User: The target is a toxin from Pseudomonadota, possibly just one domain of it, and the binder is a nanobody.

Target sequence: MPANSLTSYWLTPAAQNDLEDIWLYTAERWSAAQADRYTDILEDTLERLLFMPEMARERREFDPPVRIHPSAEHLIIYRAVDSHLAILRILGAGQDWQAILRAADQ

Starting nanobody: QVQLQESGGGLVQAGGSLRLSCTTSGFSFRSSVLSWFRQAPGEEREFVGAISSDGGSTDYADSVKGRFTISRDNAKNTFYLQMNSLKTEDTAVYYCAKSYSSDPRIRSPLNYYWGQGTQVTVSS

Computed backbone of the complex, before any changes:
Amino acid sequence: MPANSLTSYWLTPAAQNDLEDIWLYTAERWSAAQADRYTDILEDTLERLLFMPEMARERREFDPPVRIHPSAEHLIIYRAVDSHLAILRILGAGQDWQAILRAADQ
Amino acid sequence: QVQLQESGGGLVQAGGSLRLSCTTSGFSFRSSVLSWFRQAPGEEREFVGAISSDGGSTDYADSVKGRFTISRDNAKNTFYLQMNSLKTEDTAVYYCAKSYSSDPRIRSPLNYYWGQGTQVTVSS
């Protein structure tokens, strides 16, 4: 933990779209203020994962392997890449996320 | 959808000051790393400065250090560029940009969403 060299996270284009969709859905269903609050929860989780990236086990059933951590009603799909944490997807916990991740393998 | 809108551009004499504003929609302002870029005619977009989501880290291009100040007002969801001691070389279209990286020091345009830009013209 003290020797962790990860300094930042970044969202892949797919994860950016996921977050934008979550914000828009939440804003249309409830309000922009709720969308801000909800996506702030998700982004706070990203900060915690940056601090402790190995909190979730590596899932080698996917290629390349990923880690999966829950945040509110969503799953954060991520992996460490060089000196940063790559956020690959942010998927609804009720979605068929295994199928989605299998499609993205190739 | 993510949108950024710049305002506050205009014509100003050298030595003068101007404050640009950027308003946003489609994402949480408080959680965002935001940057200013500029582009003179026929040139590439040039990094001006960036501010971290919590406001604790800023980065500025050498050409503007000491003259430009980036700030954010979370109560108004507004991002600012205060430009002082303007020079004719500062003439450009200024862009507000959102990063999807938590590191404000990343200057690559590949990781940004862009506004439409606002013209700043500095006359001698």

What is the site like?

Expert: It combines a helical surface, including the target's acidic Glu20, Asp36 and Asp40, with a strand carrying Tyr9, Trp10 and Leu11. The nanobody meets it mainly through its CDR1 and CDR3 loops. Numbering is sequential along each chain and follows no antibody scheme. All structures and binding effects here are computed, and none has been checked by experiment.

User: I'm worried I106Y might wreck binding. Should I be?

Expert: No, it is predicted to enhance binding, and this mutant becomes the running best. Neither isoleucine nor tyrosine at this CDR3 position touches the target consistently, so the contacts don't explain the gain.

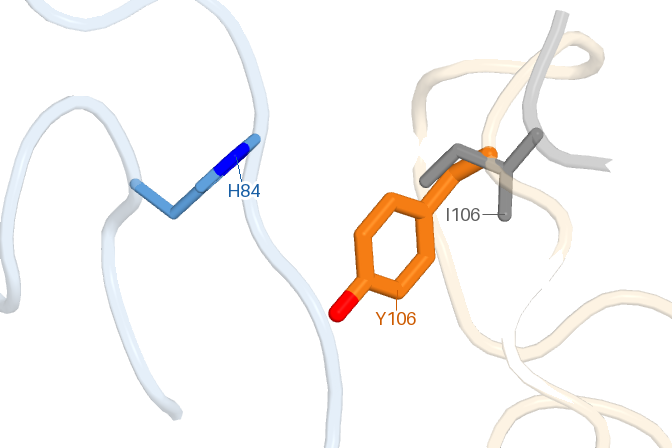
I106Y near target His84, with the old side chain gray, the new one orange and target residues blue. Each close-up shows one of several predicted models, with close polar atoms joined by dashes; the text goes by what most predictions agree on, which may be fewer bonds.

User: Is R30P predicted to improve on the running best?

Expert: No, it is a large step backward. In CDR1, Arg30 forms a salt bridge with target Asp40, whereas proline only grazes target Asp36, and the pose shifts. Losing the charge pair probably matters, and proline may also constrain the loop.

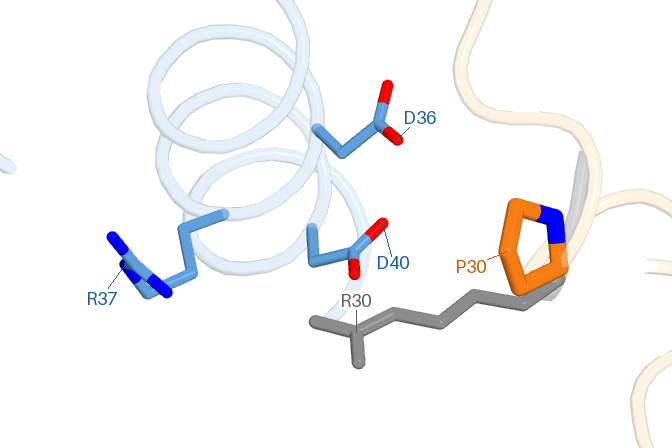
R30P with target Asp36, Arg37 and Asp40.

User: Report the expected outcome of S101V with S102I.

Expert: Binding is likely much impaired. Both CDR3 serines hydrogen-bond to the backbone of target Tyr9, with Ser101 resting against target Trp10 and Ser102 also pairing backbone to backbone with Tyr9. The mutant cannot be placed reliably. Its branched side chains lack hydroxyls, which may explain this, though neither substitution is isolated.

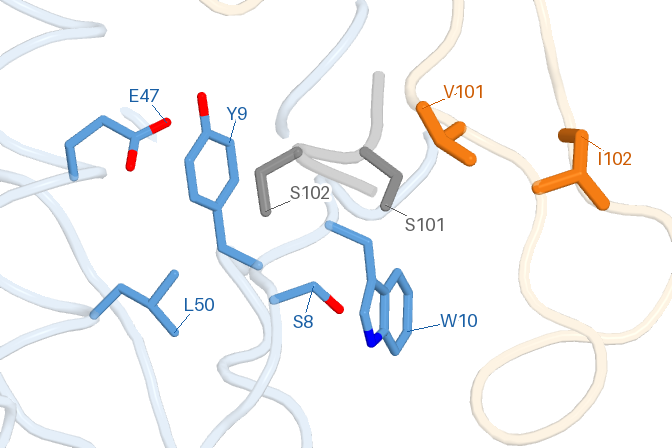
S101V and S102I laid onto the earlier pose, with target Tyr9 and Trp10.

User: Should I worry that S28R will hurt binding?

Expert: Yes, binding is predicted to worsen sharply. Ser28 in CDR1 lies against target Asp36 and hydrogen-bonds to Asp40, while the mutant has no dependable pose. Arginine suits an acidic patch in charge, but may be too long for this spot.

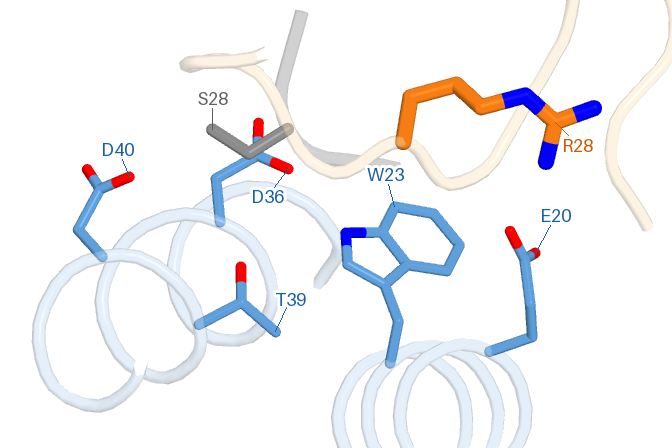
S28R with target Trp23, Asp36 and Asp40.

User: Would F27K with R30N be an improvement?

Expert: No, the prediction is a major setback. The binder's Phe27 brushes target Trp23 and Asp36, and its Arg30 pairs with target Asp40. No convincing pose emerges once both change. That salt bridge is lost as in R30P, a plausible cause, although removing the aromatic ring may contribute.

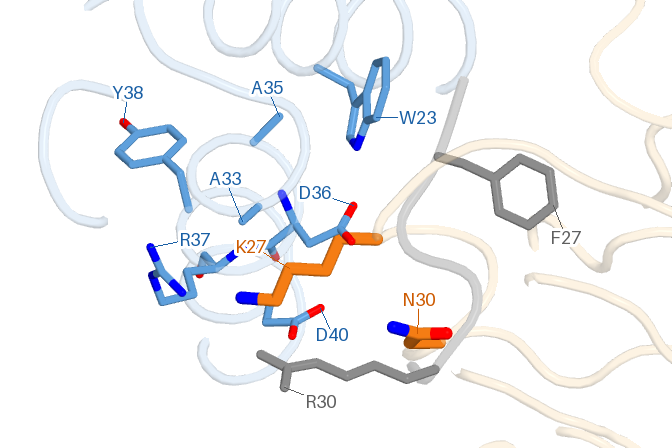
F27K and R30N laid onto the earlier pose, with target Trp23, Asp36 and Asp40.

User: Give the expected result of G26A with S28I.

Expert: Binding is likely impaired. The binder loses Gly26's light touch on target Trp23 and Ser28's contacts with Asp36 and Asp40, and neither replacement makes a lasting contact. In the shifted pose, binder Phe29 meets target Leu19 and Thr39, but hydrogen bonds from binder Ser31 and Leu110 disappear. The new packing apparently cannot make up for the lost polar contacts.

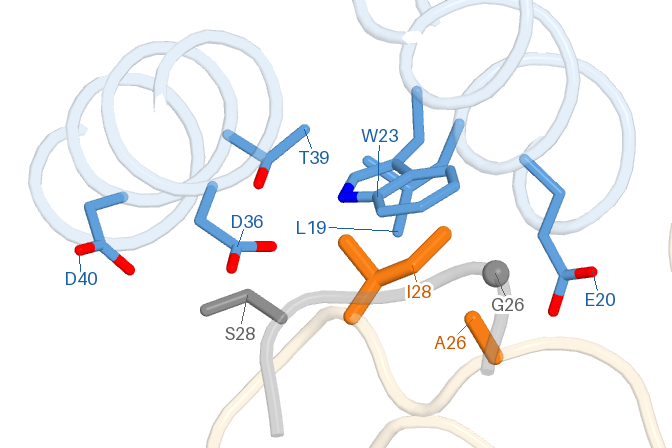
G26A and S28I with target Trp23, Asp36 and Asp40.

User: I'm concerned S31G could damage binding. Could it?

Expert: Yes, binding is predicted to weaken. Ser31 in CDR1 hydrogen-bonds to target Asp40 and Glu43, while glycine merely skims Tyr9 and Glu43. Binder Tyr100 and Tyr106 gain packing against target Glu20 and Trp10, respectively, but the hydroxyl seems to be worth more.

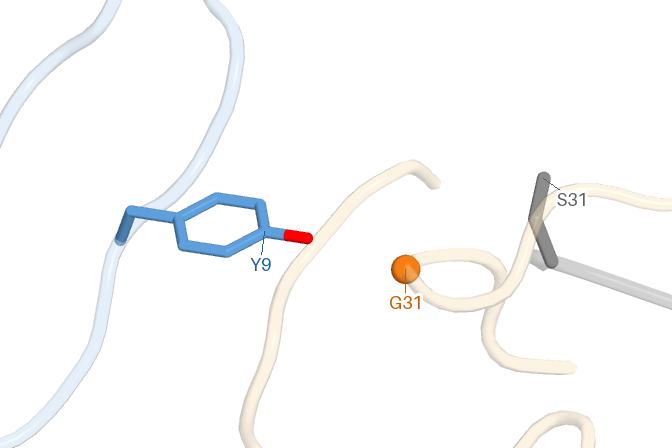
S31G with target Tyr9, the old binder laid onto the new pose.

User: Is S101W with D103Q predicted to beat the running best?

Expert: No, it falls far behind. Binder Ser101 sits against the target strand at Tyr9 and Trp10, and binder Asp103 just reaches target Ser8. The mutant has no trustworthy pose. Tryptophan may crowd the strand while giving up serine's hydrogen bond, but the lost charge at 103 could also count.

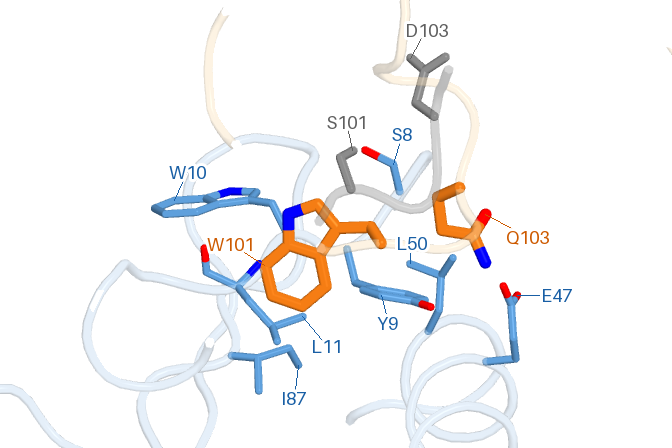
S101W and D103Q laid onto the earlier pose, with target Ser8, Tyr9 and Trp10.

User: Report the expected outcome of S28T with S99G.

Expert: Binding is likely poorer. Threonine keeps a hydroxyl, yet loses Ser28's contacts with target Asp36 and Asp40. In CDR3, Gly99 grazes target Gln16, where serine had no regular contact. The pose moves, bringing binder Phe27 and Phe29 against the target while breaking the hydrogen bonds of binder Ser31 and Leu110. Either the extra methyl or a looser CDR3 could be responsible.

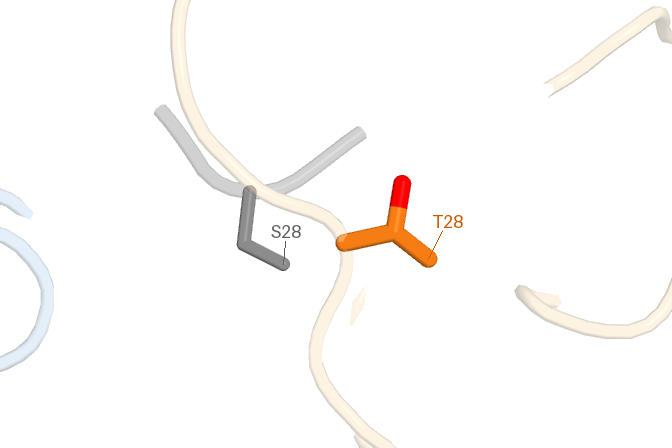
S28T, with the old binder laid onto the new pose.

User: Should I be uneasy about L34V with Y113G?

Expert: No, binding is predicted to improve, and both substitutions join I106Y in the running best. Position 34 in CDR1 makes no stable contact either way. Tyr113 in CDR3 only brushes target Glu20 in the previous best, and glycine gives that up, so the contacts leave the gain unexplained.

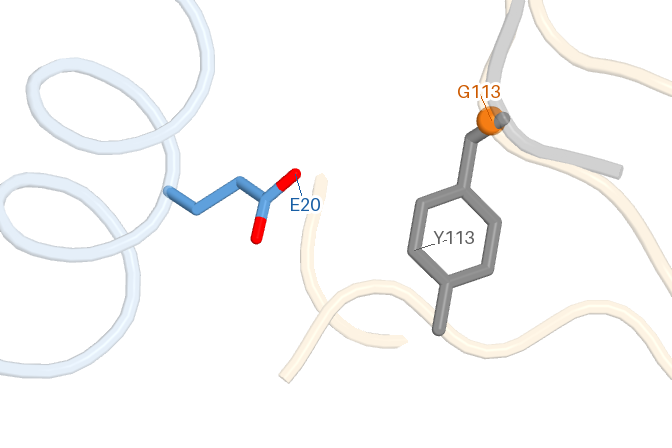
Y113G with target Glu20.

User: Would S102W with N111W be a step forward?

Expert: No, it is predicted to be a long step back. Binder Ser102 bonds to target Tyr9, and binder Asn111 leans on target Trp10. With two tryptophans, no credible pose is found. Their bulk may keep CDR3 from the strand, though the blame cannot be divided.

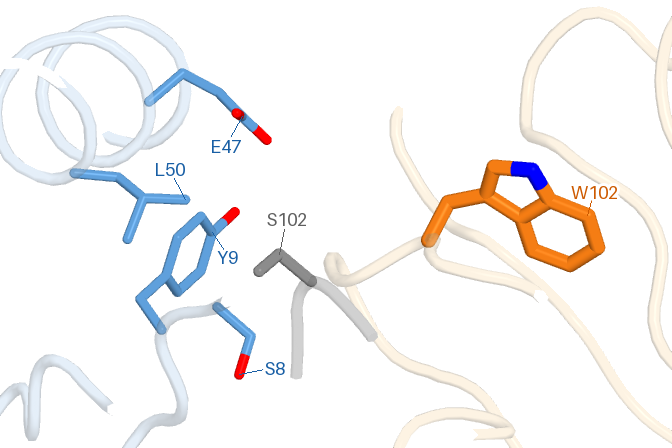
S102W laid onto the earlier pose, with target Tyr9, Glu47 and Leu50.

User: State the expected effect of G113Y.

Expert: Binding is likely impaired. Glycine makes no steady contact, and the restored tyrosine only grazes target Glu20. Because binder Val34 stays, this reversal isolates position 113 and favors glycine. Perhaps it lets CDR3 adopt a more suitable shape.

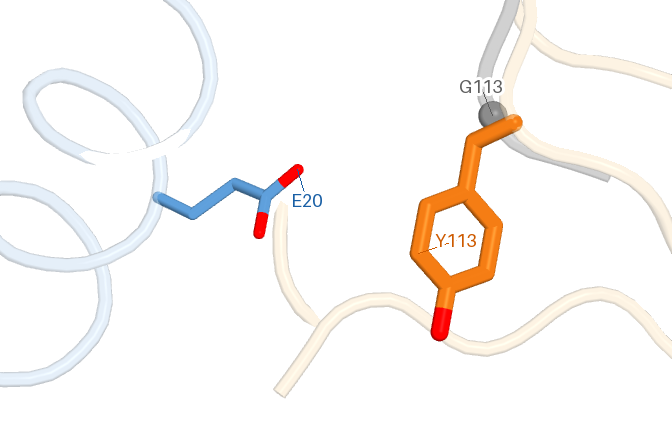
G113Y with target Glu20.

User: I'm worried about G26A with S102Y. Should I be?

Expert: Yes, predicted binding is much worse. Binder Tyr102 keeps the backbone pairing with target Tyr9 and adds packing against Ser8, Glu47 and Leu50, but loses serine's side-chain hydrogen bond. Ala26 drops the faint contact with target Trp23. The pose shifts, and binder Ser28 and Ser31 both let go of target Asp40, which may outweigh the added packing.

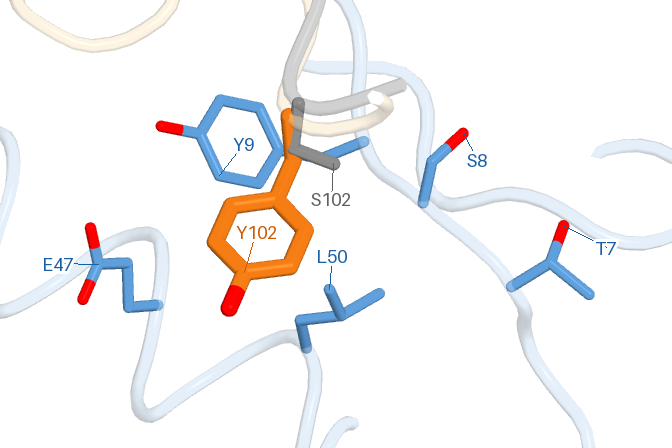
S102Y with target Ser8, Tyr9, Glu47 and Leu50.

User: Is D103H with Y112F predicted to be an improvement?

Expert: No, it is a large step backward. In CDR3, position 103 lightly touches target Ser8 before and after, while Phe112 loses tyrosine's marginal contact with target Gln16. Such small contact changes don't account for so large a drop.

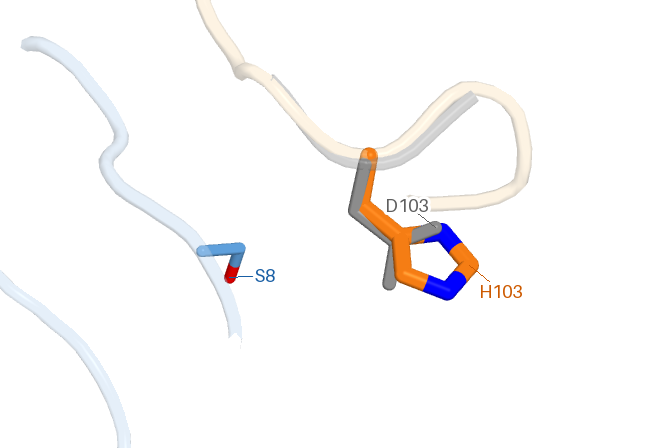
D103H with target Ser8.

User: Report the expected outcome of G26D with S102D.

Expert: Binding is likely severely impaired. Binder Gly26 skims target Trp23 and binder Ser102 bonds to target Tyr9, but the mutant's placement is uncertain. Two added negative charges may be repelled by this acidic site, and aspartate cannot donate a hydrogen bond as serine's hydroxyl does.

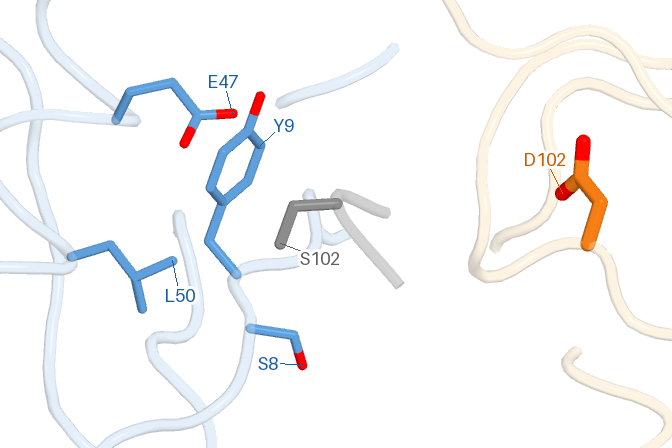
S102D laid onto the earlier pose, with target Tyr9, Glu47 and Leu50.

User: Is there reason to fear S108P with P109E?

Expert: No, the pair is expected to strengthen binding, and both enter the running best. Neither CDR3 position holds a target contact before or after, but binder Tyr106 gains packing against target His84. Moving the proline may reshape the loop to position that ring, though neither substitution can be credited alone.

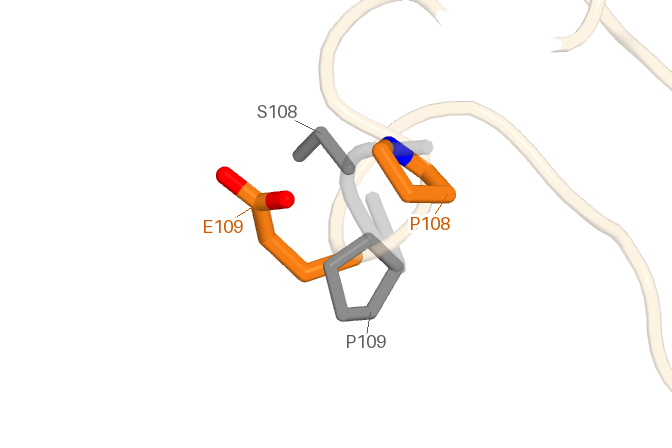
S108P and P109E in the binder.

User: Would S31Y with Y100H improve on the running best?

Expert: No, it is predicted to fall well short. Binder Tyr31 spreads across the target's acidic helix, trading serine's hydrogen bond to Asp40 for one to Asp44. In CDR3, His100 keeps the backbone bond with target Leu11 but lacks tyrosine's bond to Glu20 and packing against Leu11. Binder Asn111 also leaves target Trp10. The original polar partners seem preferable, though either substitution could dominate.

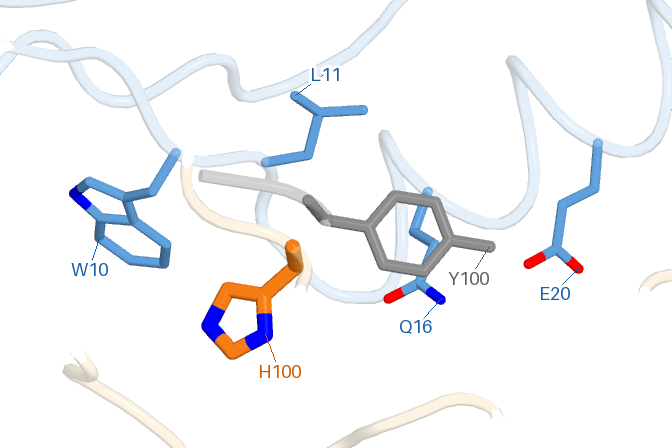
Y100H with target Trp10, Leu11, Gln16 and Glu20.

User: Give the expected result of Y100P with Y106E.

Expert: Binding is likely far weaker. Binder Tyr100 engages target Leu11, Gln16 and Glu20, and binder Tyr106 rests on target Trp10 and His84. The mutant yields no reliable pose. Both rings are gone, and proline has no backbone NH to offer a strand, so several losses probably combine.

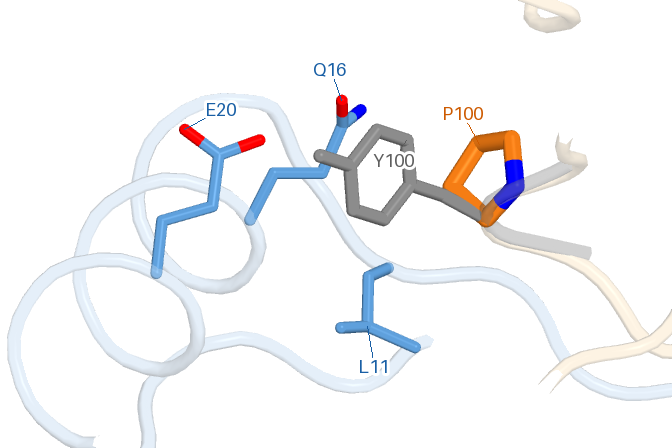
Y100P with target Leu11, Gln16 and Glu20.

User: Which design is best overall?

Expert: The one carrying L34V, I106Y, S108P, P109E and Y113G. It is predicted to bind far better than the start, with a confidently modeled interface.

Its sequence: QVQLQESGGGLVQAGGSLRLSCTTSGFSFRSSVVSWFRQAPGEEREFVGAISSDGGSTDYADSVKGRFTISRDNAKNTFYLQMNSLKTEDTAVYYCAKSYSSDPRYRPELNYGWGQGTQVTVSS

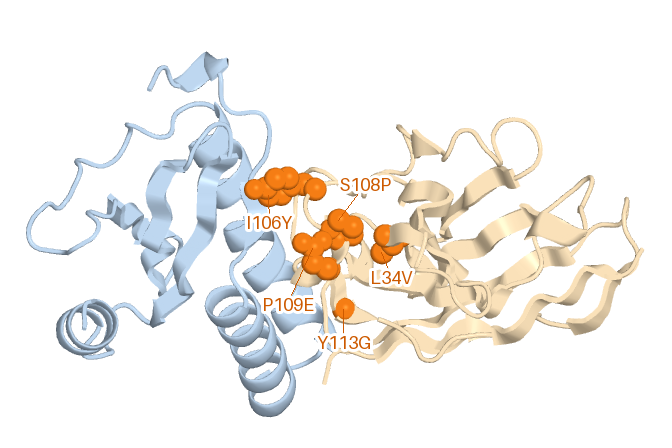
The whole final complex, with the target pale blue, the binder pale orange and side chains that differ from the start as orange spheres.

User: What does this target want from a binder?

Expert: The predictions favor two anchors. In the first, CDR3 pairs with the target strand. Binder Tyr100 bonds to the backbone of target Leu11 and reaches Glu20 with its hydroxyl, while small serines at 101 and 102 bond to the backbone of target Tyr9. Around them, an aromatic residue at 106 covers target Trp10 and His84, binder Asn111 also meets Trp10, and binder Leu110's backbone bonds to target Gln16.

In the second, CDR1 surrounds target Asp40 with small hydrogen-bond donors, Ser28 and Ser31, and the positive Arg30. Nearby, framework Val2 rests against target Glu20.

The predictions disfavor bulky or branched replacements for those serines, removal of Arg30 or Tyr100, and the added acids at 26 and 102, though much of that evidence comes from paired substitutions. They favor keeping both anchors and adjusting the rest of CDR3, with tyrosine at 106, Pro108 and Glu109 together, and glycine at 113. Even lightly engaged positions need care, as D103H with Y112F suggests.